Designing a nanobody against a helical face of a Pseudomonas peptidase

The surface this nanobody covers is a helical stretch of a Pseudomonas peptidase, where a tryptophan and several aliphatic side chains lie among acidic and basic ones. Structures and outcomes here are computed rather than measured, with effects on binding judged by scoring the interface of each predicted complex.

The target, possibly one domain of the protein: MSLTKPNQQLRRDLKEAAALLKWAGVDLYVVSKRMMAAGDEQGAMELMKIAMSLQETEDKLAGYADEVKDCRIIRTAEQRK

The starting nanobody: QVQLQESGGGLVQPGGSLRLSCTASESNVTIDGAGWYRQISGKERELVARINLRLGLIDYSDSVKGRFTITRDNTKNTVYLQMNSLKRGDTAVYYCNAFLRSSRGAEDIWGQGTQVTVSS

Backbone model:
Amino acid sequence: MSLTKPNQQLRRDLKEAAALLKWAGVDLYVVSKRMMAAGDEQGAMELMKIAMSLQETEDKLAGYADEVKDCRIIRTAEQRK
Amino acid sequence: QVQLQESGGGLVQPGGSLRLSCTASESNVTIDGAGWYRQISGKERELVARINLRLGLIDYSDSVKGRFTITRDNTKNTVYLQMNSLKRGDTAVYYCNAFLRSSRGAEDIWGQGTQVTVSS
């Protein structure tokens, strides 16, 4: 089933946002490991909480992109063309 | 549409070395982050190495630390995985994953994979 152009763009926008969150989260996790190794356990734990929150949001957006692909979320044309 | 092309896979004896390459298909994109994953037959894809190319943050899985090195060619949109002291357990399809930026925005892209076989 092919998507209309507005829905193709919506799916791409959701996937782009998810990708940004994924890669930011991975970076924070790596920095968290460095902070732990340097003895800043509290800072490391705070960064890990932020990284987990980004992952949760990434999962949600990826799910919305799947719903667009499956036509469960649909962007329609504006009434005023 | 930007694509990633992996190369450098092949057959090698235990103890040998291979260098994998991952190149973006367009020259007007920036690779902000990259990683190598592998899939051993019958298993889920697993992380091998990742690099943040803006900050130089590098992470390796424990199974490859000290044997594998991820690097970048600053003059090209190419990321490498140098694999030394290869073991039979390193046999897998290796995939490049990258976070790319262009005028069209940011993308998370996967390559098609390259086979590495360690056998004597």

Numbering runs sequentially along each chain, without an antibody scheme. At the outset, the binder's CDR3 lies along target residues Glu16 to Trp23, and CDR2 continues from there to Arg34. Each step mutates the incumbent, the best design so far.

1. What does V29T do in CDR1? The design ranks about level with the incumbent, which stays. Neither valine nor the similarly shaped threonine touches the target steadily, so the new hydroxyl has no evident partner there.

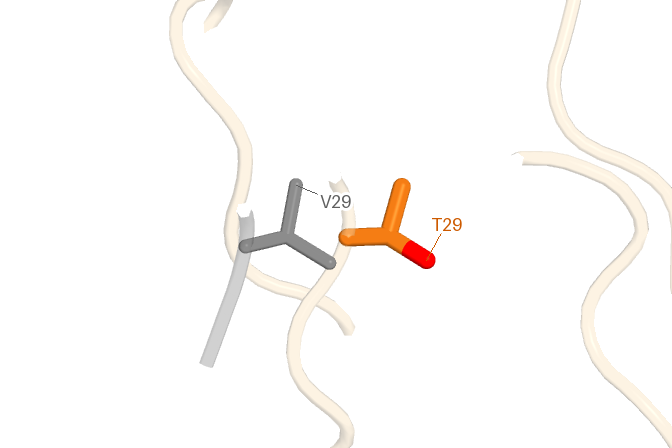
V29T, with no target residue near enough to draw; close-ups show old side chains in gray, new ones in orange and target residues in blue. Each close-up shows one of several predicted models, with close polar atoms joined by dashes; the text counts only contacts that most of the models share.

2. How does D59A/R101Q/G105V fare? It ranks far lower, with no reliable predicted pose. In the incumbent, Asp59 of CDR2 rests on target Val30 and forms a salt bridge with Lys33, while Arg101 and Gly105 of CDR3 only graze target Leu20 and Glu16. Removing the bridge is a plausible cause, but the three mutations cannot be separated.

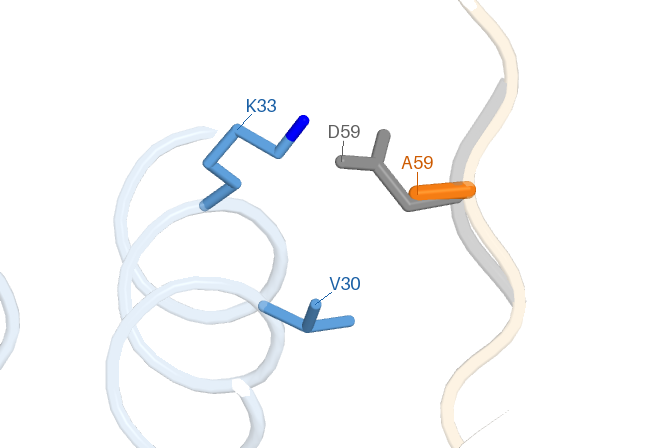
D59A laid onto the earlier design's pose, with target Val30 and Lys33.

3. What happens with D108N in CDR3? The variant is far inferior by the score and cannot be placed confidently on the target. The binder's Asp108 lies against target Ala19 and Lys22, pairs with the lysine's charge and hydrogen-bonds to Trp23. Asparagine has nearly the same shape, which suggests that the carboxylate itself matters.

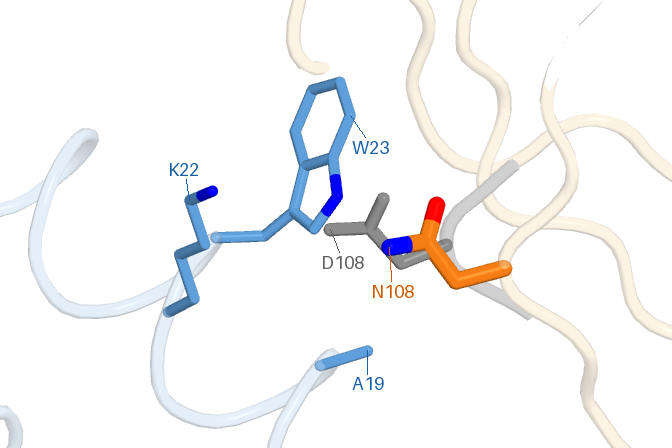
D108N beside target Ala19, Lys22 and Trp23.

4. And F99L, in the same loop? It ranks higher and becomes the incumbent. Phenylalanine touches target Ala19, Leu20 and Trp23, whereas leucine here keeps only Trp23. The shorter contact list does not explain the gain, though leucine may fit more comfortably against the indole ring.

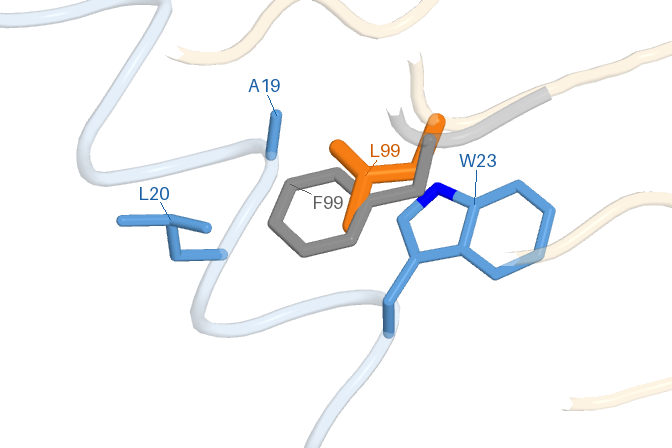
F99L with target Ala19, Leu20 and Trp23.

5. Where does D108L land? Far lower than the incumbent. Leucine still lies against target Ala19, Lys22 and Trp23, but the salt bridge and hydrogen bond disappear, as does the bond from binder Asn97 to Lys22. A new bond from binder Arg50 to the Trp23 backbone does not compensate. Together with step 3, this points to a need for negative charge.

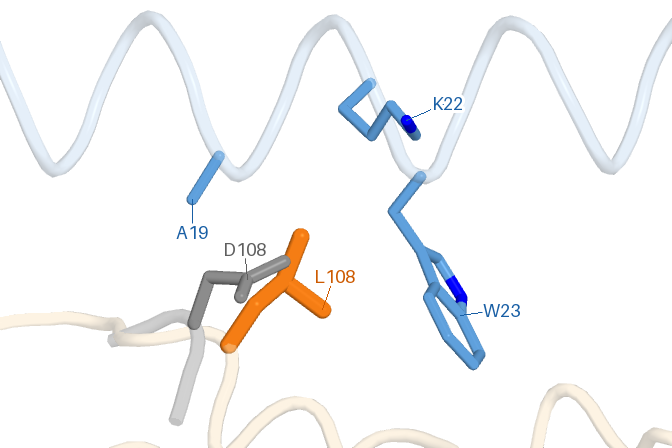
D108L with target Ala19, Lys22 and Trp23.

6. What follows from L99E? The design is far inferior by the score, and its pose is uncertain. The binder's Leu99 sits against target Trp23, and a carboxylate in this nonpolar spot would probably give up water without gaining a charged partner.

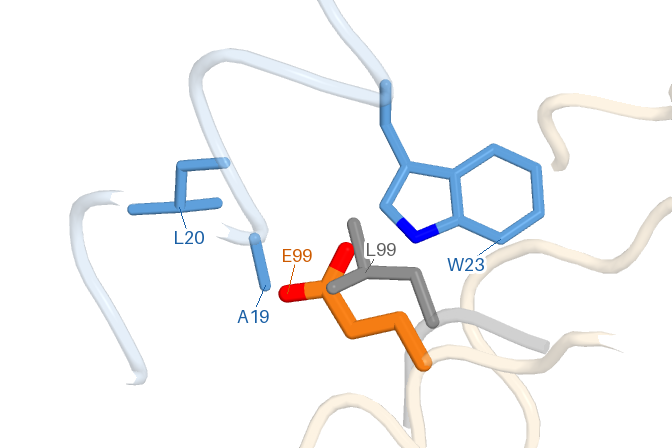
L99E near target Ala19, Leu20 and Trp23.

7. How does CDR2 respond to R50K/I51F/L57K? The variant ranks far lower, and no dependable complex emerges. In the incumbent, Arg50 covers target Trp23 and Val26 and now forms a salt bridge with Asp27, Ile51 brushes Trp23, and Leu57 meets target Asp27, Val30 and Arg34. Lys57 might repel Arg34, but no mutation can be blamed individually.

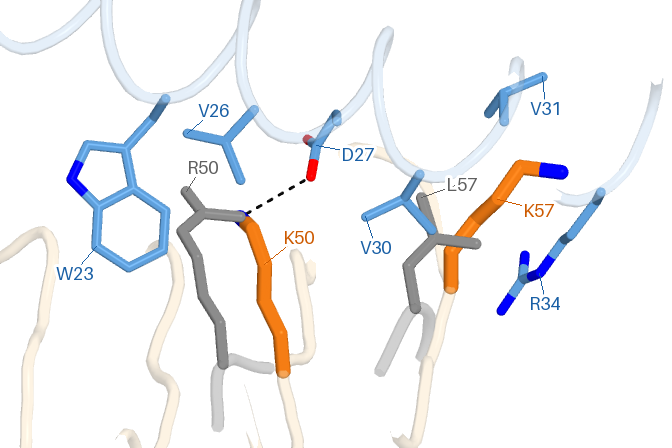
R50K and L57K with target Trp23, Val26, Asp27, Val30, Val31 and Arg34.

8. What about A34I in the binder's CDR1? It ranks about the same and is not kept. Like alanine, isoleucine only skims target Trp23. Added packing of binder Asp59 on target Lys33, and of binder Ala106 on target Glu16, brings no clear benefit.

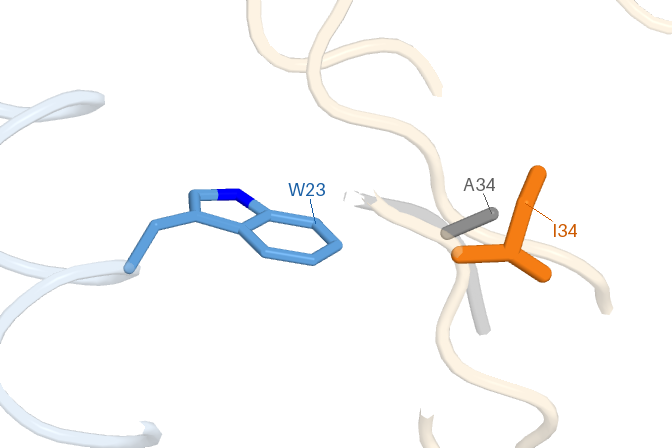
A34I near target Trp23.

9. What is the effect of E107I in CDR3? The score is essentially unchanged, so the incumbent remains. Neither side chain makes a lasting contact with the target, which probably explains why this acid is dispensable while the neighboring Asp108 is not.

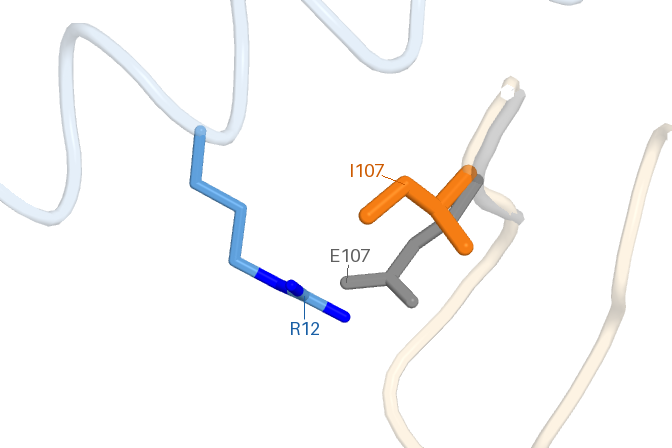
E107I with target Arg12.

10. How does L99Q compare? It ranks far lower, without a trustworthy pose. Glutamine replaces the leucine on target Trp23 with a polar but uncharged group. Charge alone is therefore unlikely to explain step 6, and the site appears to favor a nonpolar side chain.

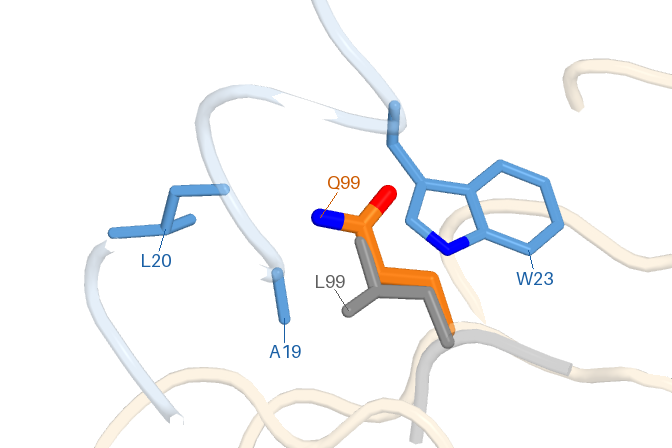
L99Q beside target Ala19, Leu20 and Trp23.

11. What does R50V bring to CDR2? It is superior by the score and takes over as incumbent. Valine gives up the salt bridge to target Asp27 but keeps the contacts with Trp23 and Val26. Target Lys33 gains packing from binder Asp59 and a backbone hydrogen bond with framework Tyr60. A compact hydrocarbon may suit this patch better than a long cation, even one with a partner.

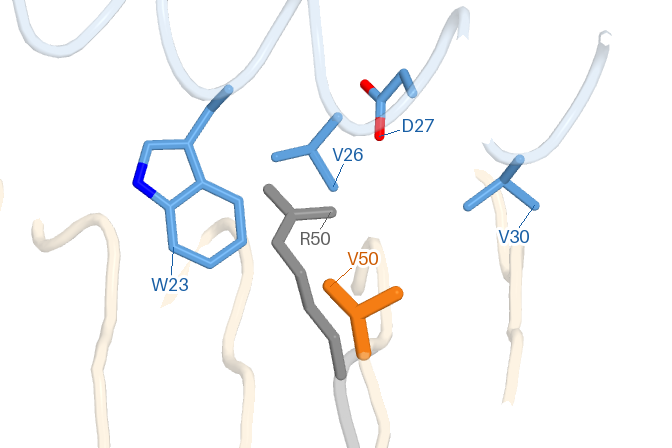
R50V with target Trp23, Val26, Asp27 and Val30.

12. Where does L99V rank? Far lower. Valine touches target Trp23 just as leucine does, so the contacts leave the drop unexplained. Being shorter and branched nearer the backbone, it may fill the space poorly, so hydrophobicity alone seems insufficient.

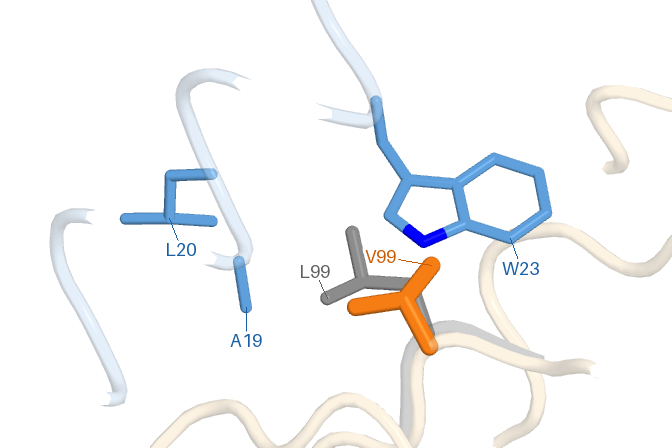
L99V with target Ala19, Leu20 and Trp23.

13. What comes of L57D in CDR2? It is inferior by the score. In this incumbent, leucine lies on target Asp27 and Val31; aspartate instead touches Val30 and forms a salt bridge with target Arg34, while binder Tyr60 loses its backbone bond to Lys33. The new charge pair apparently does not repay those losses.

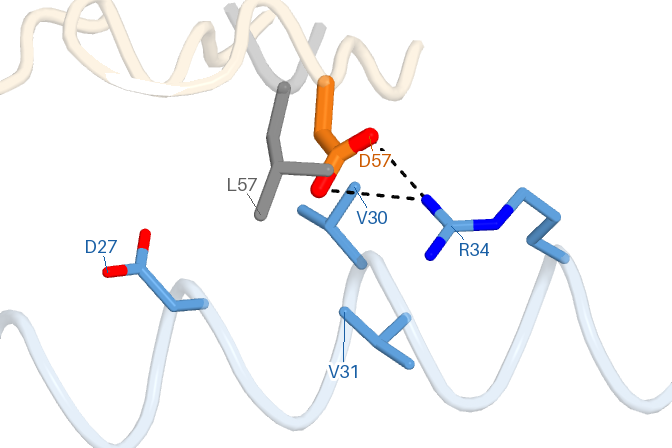
L57D with target Asp27, Val30, Val31 and Arg34.

14. How does N52S/L53A/R54Q perform in CDR2? It ranks higher, and all three mutations enter the incumbent. Ser52 keeps asparagine's packing and hydrogen bond with target Asp27 and adds Val26. Binder positions 53 and 54 previously had no stable contacts; now Ala53 meets target Trp23, and Gln54 and Leu55 make backbone hydrogen bonds to Asp27. Leu55 also packs there, while binder Leu57 trades Asp27 and Val31 for Val30. Smaller side chains may let the loop settle closer, but the credit belongs to the set.

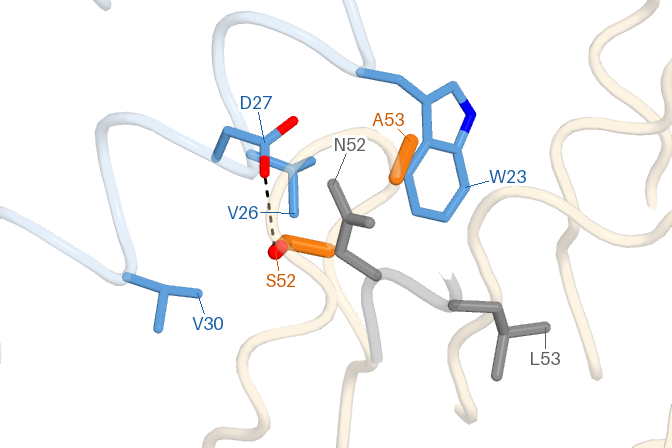
N52S and L53A with target Trp23, Val26, Asp27 and Val30.

15. What about S52N/Q54K/L99F? It is far inferior by the score. Asn52 holds target Asp27 but loses Val26, and Lys54 has no consistent contact. Binder Ala53 leaves Trp23, Leu55 loses its bond to Asp27, and Leu57 returns to Asp27 and Val31. Phe99 adds target Leu20 to the Ala19 and Trp23 that leucine now touches. Much of the arrangement from step 14 is undone, though each mutation's share is unknown.

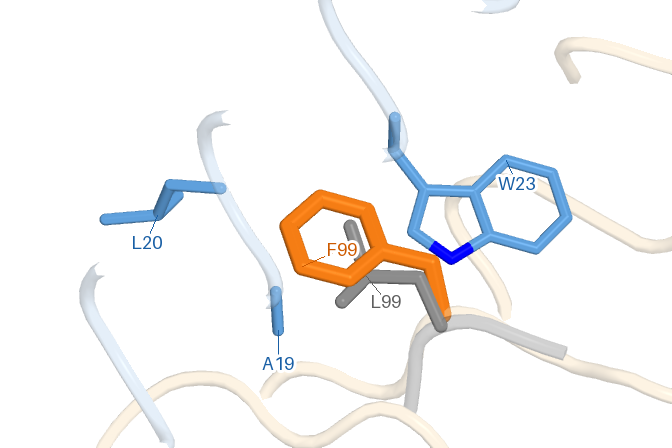
L99F with target Ala19, Leu20 and Trp23.

16. What does A34F do in the binder's CDR1? It ranks far lower. The ring still only grazes target Trp23, and the changes appear in CDR2: Ser52 loses target Val26 and Leu55 stops packing on Asp27, although Ala53 and Gln54 gain contacts with Asp27. Since isoleucine is tolerated in step 8, the larger ring may be displacing the adjacent loop.

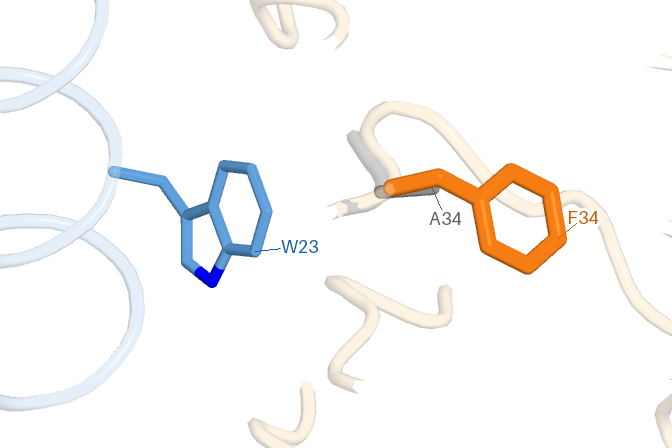
A34F near target Trp23.

17. And A53I in CDR2? The variant ranks lower. Isoleucine keeps target Trp23 and adds a backbone bond to Asp27, on which binder Gln54 now packs. However, binder Ser52 loses Val26 and its hydrogen bond to Asp27, and Leu55 loses its bond too. The extra bulk seems to unsettle the neighbors.

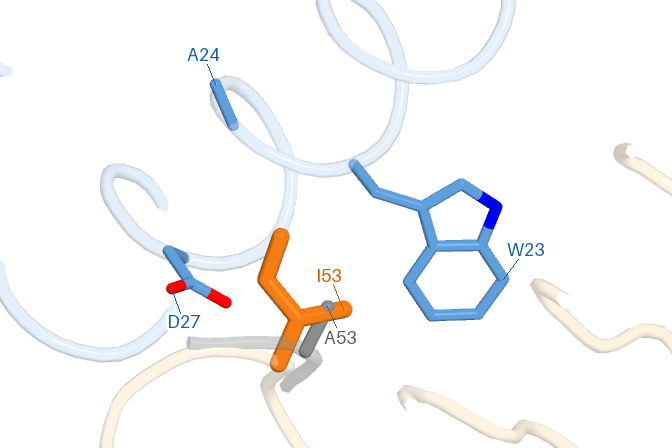
A53I with target Trp23, Ala24 and Asp27.

18. How does L57D fare on the present incumbent? It ranks about level and is not adopted. Here leucine touches target Val30 and Arg34, and aspartate retains Val30 while forming a salt bridge with Arg34. Binder Ala53 and Asp59 gain hydrogen bonds to target Asp27 and Tyr29, respectively, while Leu55 loses its packing on Asp27. The mutation may cost less than in step 13 because leucine no longer supplies the Asp27 and Val31 contacts.

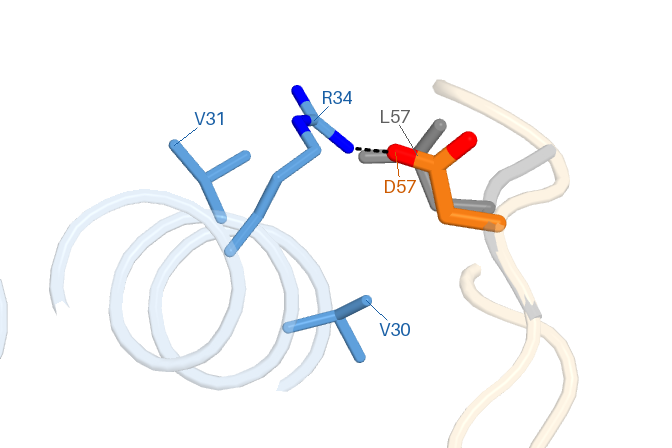
L57D with target Val30, Val31 and Arg34.

19. What is the result of S52Q? It is inferior by the score, so the incumbent stands. Glutamine still hydrogen-bonds to target Asp27 but loses Val26. Binder Ala53 leaves Trp23, and Gln54 and Leu55 lose their backbone bonds to Asp27. The longer side chain probably holds the loop away from the helix.

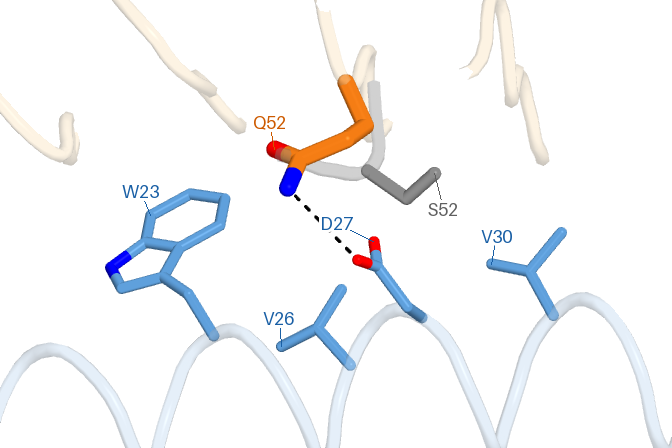
S52Q with target Trp23, Val26, Asp27 and Val30.

The best design overall comes from step 14 and carries R50V/N52S/L53A/R54Q/F99L. It ranks far higher than the start, and its interface is predicted with confidence.

Its sequence: QVQLQESGGGLVQPGGSLRLSCTASESNVTIDGAGWYRQISGKERELVAVISAQLGLIDYSDSVKGRFTITRDNTKNTVYLQMNSLKRGDTAVYYCNALLRSSRGAEDIWGQGTQVTVSS

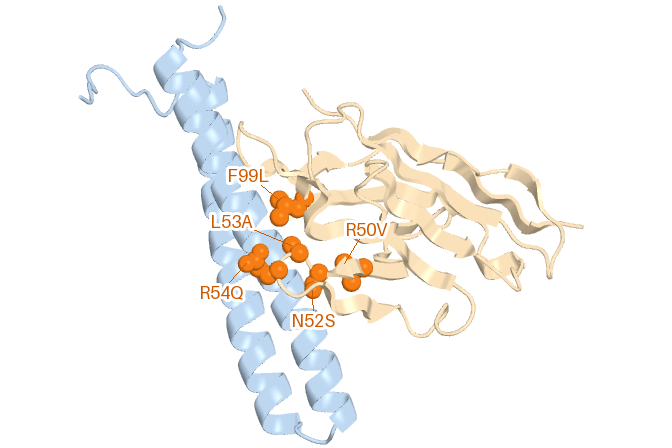
The final complex, with the target in pale blue, the binder in pale orange and side chains that differ from the start as orange spheres.

What does this target want from a binder? The predictions favor nonpolar side chains of the right size around its Trp23: valine at binder position 50, also covering Val26, and leucine at 99, also touching Ala19. They favor aspartate at 108, which joins binder Asn97 in holding target Lys22. In CDR2, they favor small residues at 52 and 53, with Ser52 and backbone bonds involving Gln54 and Leu55 engaging target Asp27. At the ends of the site, binder Ala106 meets target Glu16 and Leu20, while Asp59 and Tyr60 hold Lys33, although none is tested alone. Leucine at 57, against target Val30 and Arg34, does at least as well as aspartate.

The predictions disfavor removing the charge at binder position 108, placing glutamate, glutamine or valine at 99, enlarging 52 or 53, and putting phenylalanine at 34. On this surface, a new salt bridge or a longer contact list is no guarantee of stronger predicted binding.